The starting design is a 124-residue nanobody directed at a bacterial ribose-5-phosphate isomerase.

Target sequence: MGAKPRKRTTADAPVRHGHHHVYVIRLDGAVVSHKSFRDANPQHHLLKACVYVGMTGLTPEERFRQHKRGYKSGKYVQQYGERLLPHLYDRYNPMTYREAVLREKRLTAHLRSLGFGVWQN

Starting nanobody: QVQLQESGGGLVQAGGSLRLSCAASGRTSSILFMGWFRQAPGKEREFVAAVAVSYGITYYADSVKGRFTISRDNAKNTVFLQMNSLKPEDTAVYYCAGIPKGSDSPSDNYPVYWGKGTQVTVSS

This is the structural model for those sequences.
């Protein structure tokens, strides 16, 4: 009976560090007028908001200002973006770039499962 | 700032039809969706149908799909609910509701404007 090699444990996991953020922007419900938005969101419930989910190396506030002035804006965000929704994302930030990419996808899927209309680029 | 007035409720036998209407007045340009909710005694108010007033996109609760049709007239300040194949479980007070552009809720689109309601009673 051979002894198994000792495996590292999760108790040694490093404290997270990074400067990347996920964020969620509420979109004006008029965004439902666009077929591409509706096609991406067949499960959207009328009583749930429409949102944009993004990731940035900036603060969410700085990135939102970029969207609103048209600098590398996500589709629909300049026209329909109303405000940030920090209660949906604050607890995840900050994180590494790679963690933020994964979190963006997971957060999008989670919000869609709750009936939100979600846009991401 | 927005007033909603329902009409068309009443008593009808099962299998029958009713048509509800809702006229909006005041600052109606602030409304994104108009529609109908209903509340049976002892139950929570539930969504029935809505239309995006500028775009004509319609939404229905699963329980009414195929039986109810929401529409609006060309004046765009009035919506109608055609209720066909009515069942006793459709008995409720029906409320017209307006969901505004821009939301005061962080994550939800709740109606802000409500009519007084109109009773619909479906007898067996």

Residues are numbered sequentially along each chain, not by an antibody scheme. The nanobody sits over a target loop, with its F33, F47, Y59 and I99 around target L46 and its F37 against target L47. Binder L32, Y55 and I57 rest on neighboring helical residues, while CDR3 makes polar contacts with target R26, K48, A49 and R83. All structures and outcomes described here are computed predictions, untested by experiment.

## Variant 1: S105N and N109Y

Together, S105N and N109Y give a large predicted gain over the starting design. Binder N109 hydrogen-bonds to target R26 and the backbone of target L46, L47 and K48; the tyrosine instead lies against target H45, L47 and K48. The backbone hydrogen bond at binder position 105 moves from target R83 to K48, and the pose shifts. Covering the loop with an aromatic ring may be worth more than the lost polar bonds, though neither replacement is tested alone. This becomes the running best.

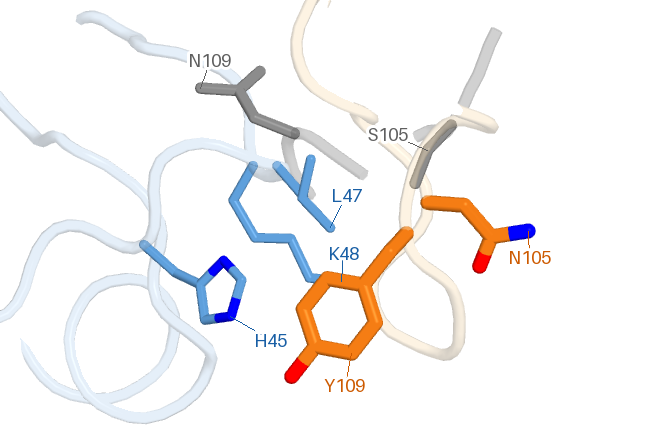
N109Y and S105N near target H45, L47 and K48, with old side chains gray, new ones orange and target residues blue. The close-ups each come from a single predicted structure, whose polar contacts are dashed; the text follows the consensus of the predictions, so the two can differ.

## Variant 2: P106D and Y109E

P106D with Y109E is predicted to diminish binding sharply against the running best. Binder D106 gains a salt bridge to target R83 but gives up the proline's contact with target L88, and E109 keeps target L47 and K48 while losing H45. In the shifted pose, binder S103 loses its backbone bonds to target L47 and A49. The new charge pair apparently cannot repay these losses.

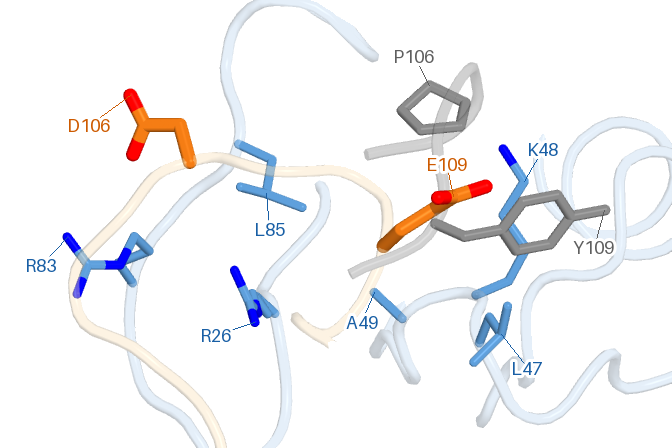
Y109E and P106D near target R26, L47, K48 and R83.

## Variant 3: G102F and Y110R

A large predicted loss follows G102F and Y110R. Binder R110 adds hydrogen bonds to the backbone of target L46 and L47, but F102 only grazes target E82, and the glycine's backbone bond to target R26 disappears. So does the salt bridge from binder D104 to that arginine. Glycine may permit a CDR3 shape that larger residues disfavor.

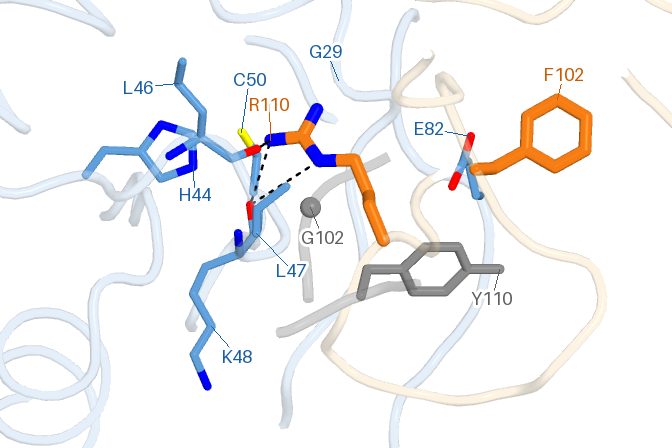
G102F and Y110R near target L46, L47 and E82.

## Variant 4: K101D and D108A

The pair K101D and D108A brings a large predicted loss. Binder K101 scarcely meets target R26; the aspartate forms a salt bridge with it but also approaches the like charge of target E82. Binder A108 retains the backbone bond to target K48. Repulsion may offset the new bridge, or removing D108 may carry a cost the contacts do not show.

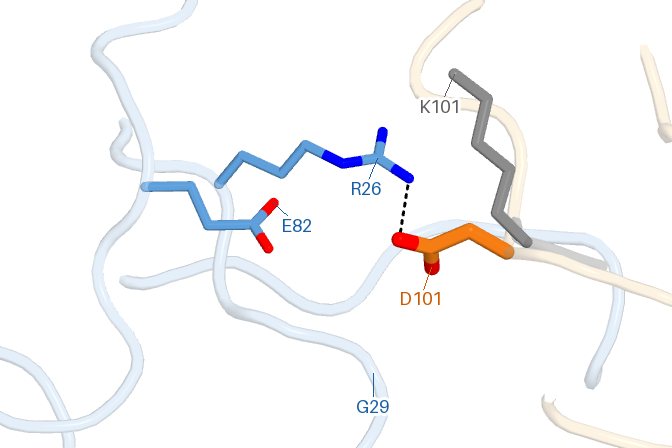
K101D near target R26, G29 and E82.

## Variant 5: P106D and Y110L

Combining P106D with Y110L is predicted to diminish binding greatly. In the running best, P106 lies against target L88 and makes a backbone bond to target K48, while Y110 brushes target L47. The variant has no reliable placement, so its contacts cannot be read. Proline restricts the backbone, and its removal may loosen CDR3.

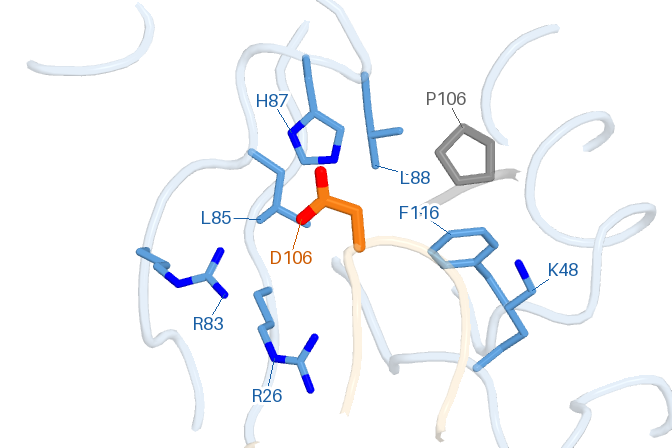
P106D overlaid on the earlier pose, near target K48, R83 and L88.

## Variant 6: I99Y and Y110M

For I99Y and Y110M, the predicted loss is large. Both original residues meet target L47, I99 firmly and Y110 marginally, and the variant cannot be positioned with confidence. A tyrosine may be too bulky for the isoleucine's place, but the methionine could equally be responsible.

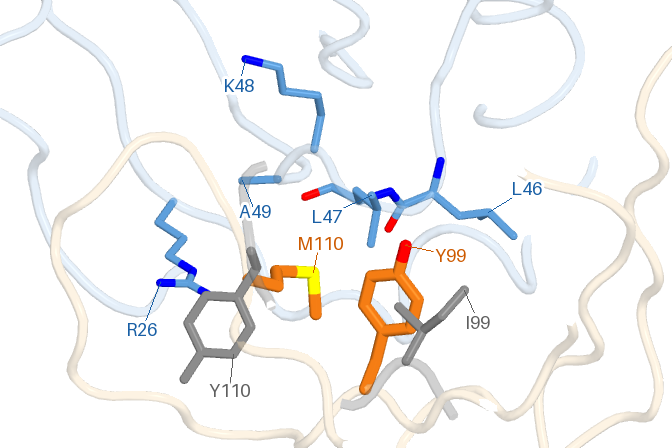
I99Y and Y110M near target L46, L47 and K48.

## Variant 7: Y55L and Y109A

Y55L and Y109A are predicted to diminish binding substantially. In CDR2, L55 keeps the tyrosine's contact with target S33 but loses target A30. Binder A109 holds no lasting contact where the ring had covered target H45, L47 and K48. The likely cost is less buried surface at two separate patches.

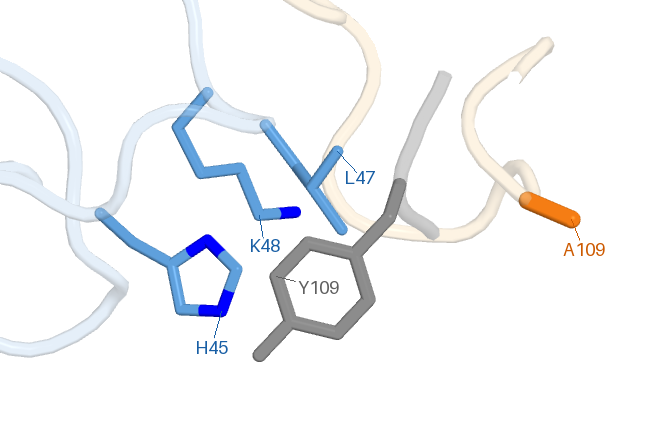
Y109A near target H45, L47 and K48.

## Variant 8: D104P and Y109F

D104P with Y109F produces a large predicted loss. Binder D104 forms salt bridges with target R26 and R83 and also contacts target L85 and H87; proline merely skims R83. Binder F109 stays on target L47 and K48 but misses H45, and the pose shifts. Lost polar contacts at 104 are a plausible cause, although the missing tyrosine hydroxyl may also matter.

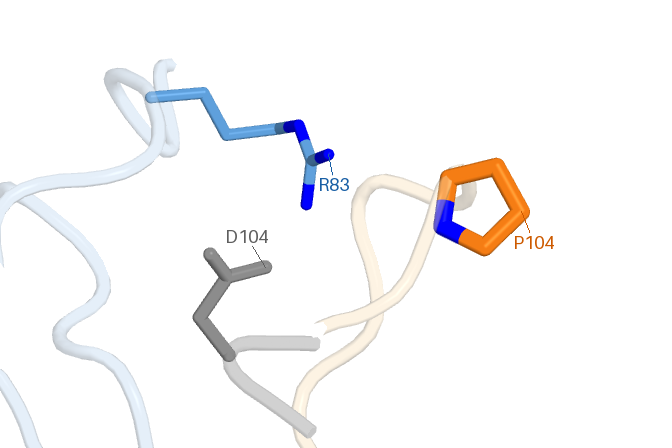
D104P near target R83.

## Variant 9: D104P and Y109N

Pairing D104P with the reversion Y109N also gives a large predicted loss. Binder N109 recovers its original hydrogen bonds to target R26 and the target loop, while P104 has no persistent partner. As the pose moves, binder G102 loses its bond to target R26. The restored network seems insufficient to replace the ring and the salt bridges together.

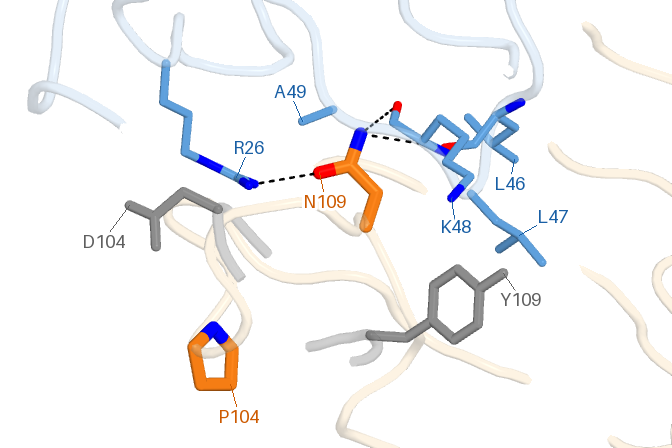
Y109N and D104P near target R26, L46, L47 and K48.

## Variant 10: S103L and V112F

The replacements S103L and V112F are predicted to diminish binding severely. Beforehand, binder S103 pairs its backbone with target L47 and A49, and binder V112 rests against target L47. No dependable pose emerges afterward. Two larger side chains might crowd the same loop, though there are no contacts to confirm it.

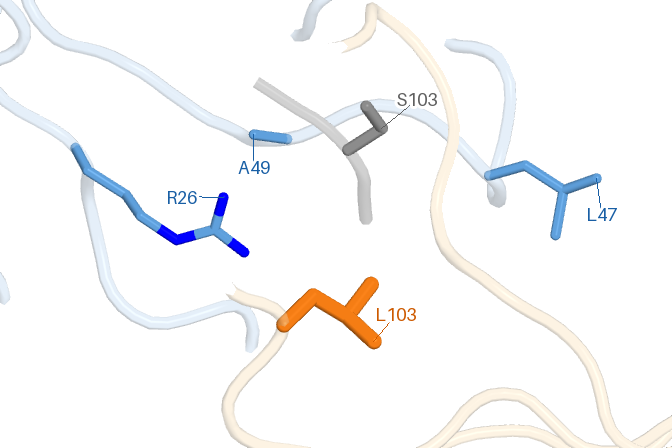
S103L overlaid on the earlier pose, near target R26, L47 and A49.

## Variant 11: Y55S and Y59F

Y55S and Y59F yield a predicted loss, milder than the preceding ones. Binder S55 hardly reaches target S33, where tyrosine covers both A30 and S33. The ring at binder position 59 moves from target L46 to V32 and R38. Thinner packing on the helix, or on the loop leucine, could explain the result.

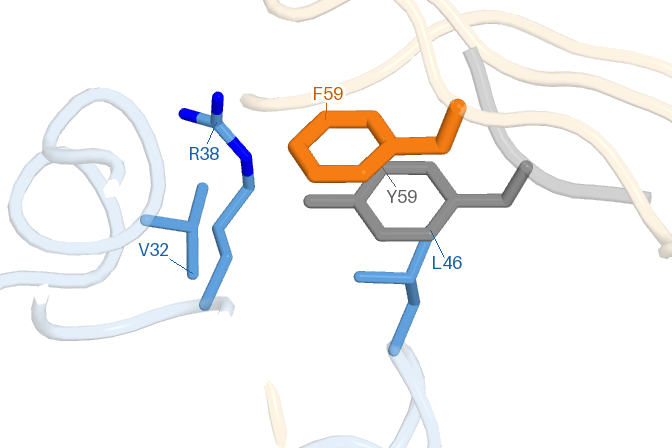
Y59F near target V32, R38 and L46.

## Variant 12: G102S and Y109N

With G102S and Y109N comes a large predicted loss. Binder N109 again rebuilds its starting hydrogen bonds, while S102 exchanges the glycine's bond to target R26 for a faint contact with target E82. Binder S103 loses its backbone pairing with the target loop. Serine thus echoes phenylalanine at 102, suggesting that even a small side chain is unwelcome, though the reversion confounds the comparison.

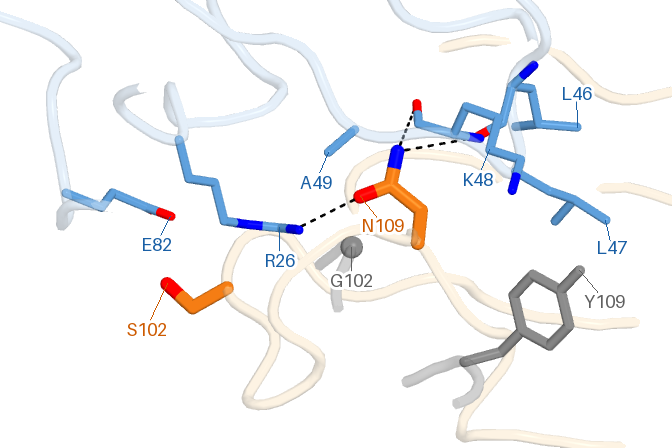
Y109N and G102S near target R26, L47, K48 and E82.

## Variant 13: D104K and P106Y

D104K plus P106Y is predicted to diminish binding steeply. The variant finds no trustworthy pose. Lysine puts a positive charge where aspartate had paired with target R26 and R83, and tyrosine replaces the compact proline beside target L88. Repulsion and an altered loop shape are both reasonable suspects.

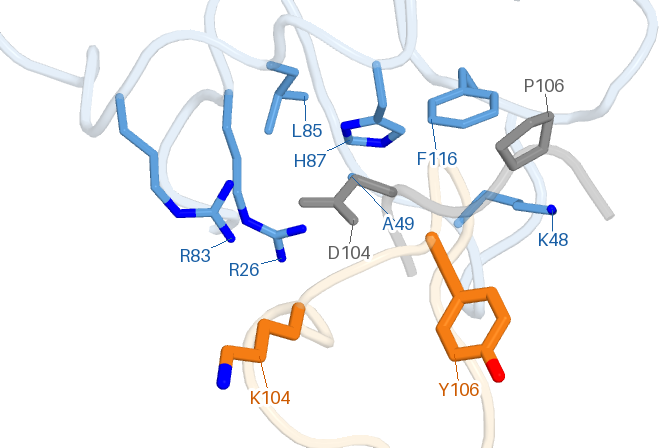
D104K and P106Y overlaid on the earlier pose, near target R26, K48 and R83.

## Variant 14: Y55H and S103M

Y55H and S103M lead to a large predicted loss. Binder H55 retains target S33 but not A30. Binder M103 loses the backbone pairing with target L47 and A49 and only brushes target R26 and E82. In the shifted pose, binder G102 and D104 both release target R26, so the long side chain may displace CDR3 without anchoring it anew.

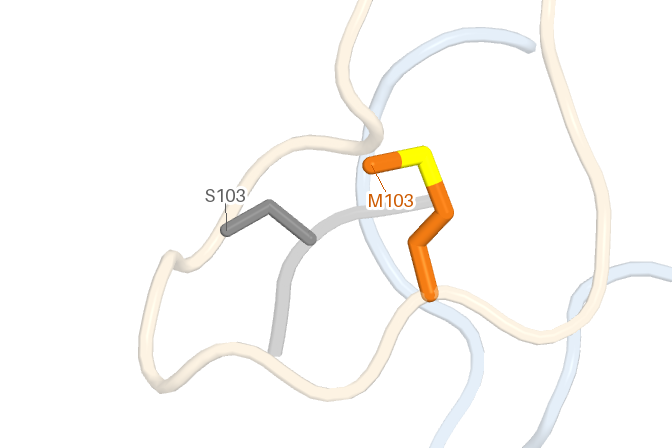
S103M, with no target residue close enough to be drawn.

## Variant 15: Y59A and D104E

The outcome of Y59A with D104E is a large predicted loss. Alanine removes the ring that meets target L46, while glutamate keeps the charge that pairs with target R26 and R83 but extends it by one carbon. The pose is too uncertain to tell whether lost packing or altered reach matters more.

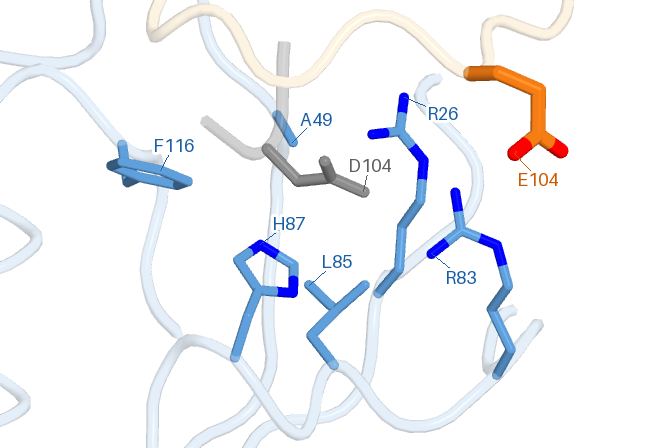
D104E overlaid on the earlier pose, near target R26, R83, L85 and H87.

## Variant 16: S103V and D104N

S103V and D104N are predicted to boost binding over the running best, which is still variant 1. Binder V103 trades backbone pairing with target L47 and A49 for a backbone bond to target R26. Binder N104 gives up both salt bridges and instead hydrogen-bonds to target R83 and the backbone of target E82. The pose shifts, bringing binder G102 to target D28, binder L32 to target A30 and binder I99 to target L46.

A neutral amide can both donate and accept hydrogen bonds, which may suit a patch with adjacent acidic and basic residues. The short, branched valine may favor a loop shape that leucine and methionine do not. Their contributions cannot be separated, and both enter the new running best.

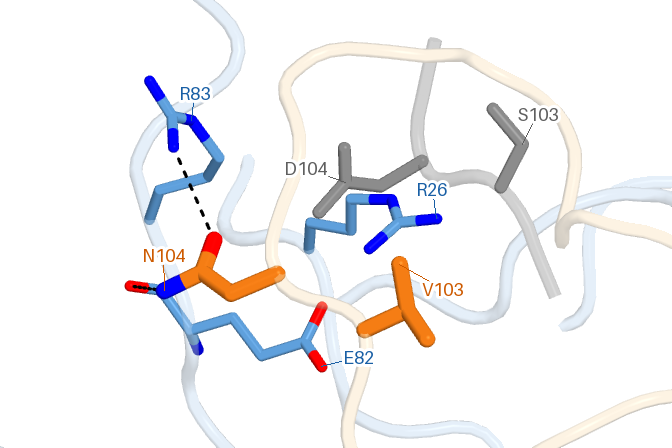
D104N and S103V near target R26, E82 and R83.

## Variant 17: N105R and P106N

Against this running best, N105R and P106N give a large predicted loss. Binder N105 holds target R26 through backbone and side-chain hydrogen bonds, and binder P106 leans on target R83; replacing them leaves no reliable pose. An arginine facing target arginines, on a less constrained backbone, plausibly unsettles the arrangement.

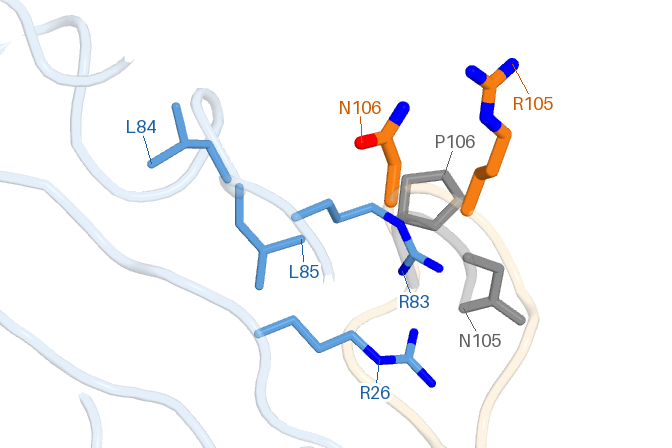
P106N and N105R near target R26, R83, L84 and L85.

## What the predictions favor

The best design overall is variant 16, which carries S103V, D104N, S105N and N109Y. It shows a large predicted gain over the start, with a confidently modelled interface.

Final nanobody: QVQLQESGGGLVQAGGSLRLSCAASGRTSSILFMGWFRQAPGKEREFVAAVAVSYGITYYADSVKGRFTISRDNAKNTVFLQMNSLKPEDTAVYYCAGIPKGVNNPSDYYPVYWGKGTQVTVSS

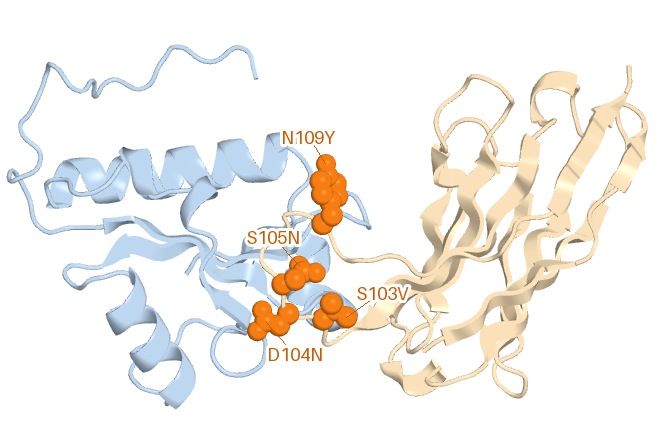
The final complex, with the target pale blue, the binder pale orange and side chains that differ from the start as orange spheres.

The predictions favor hydrophobic cover for target L46 and L47, supplied by binder F33, F37, Y59, I99 and V112, with binder Y55 on the neighboring helix. They also favor tyrosines at binder positions 109 and 110. In the final pose, Y109 lies on target L47 and K48, while Y110, once marginal, spreads across target R26 to G29 and K48 to C50.

Around target R26, E82 and R83, the preference is for a CDR3 that presents its backbone and neutral amides: glycine at 102, compact valine at 103, asparagines at 104 and 105, and proline at 106. Because every variant changes two residues, these assignments remain inferences. The predictions argue against long side chains at 103, positive charge at 104 or 105, replacing the glycine or proline, and trading away the interface tyrosines, even when the variant gains a salt bridge or extra hydrogen bonds.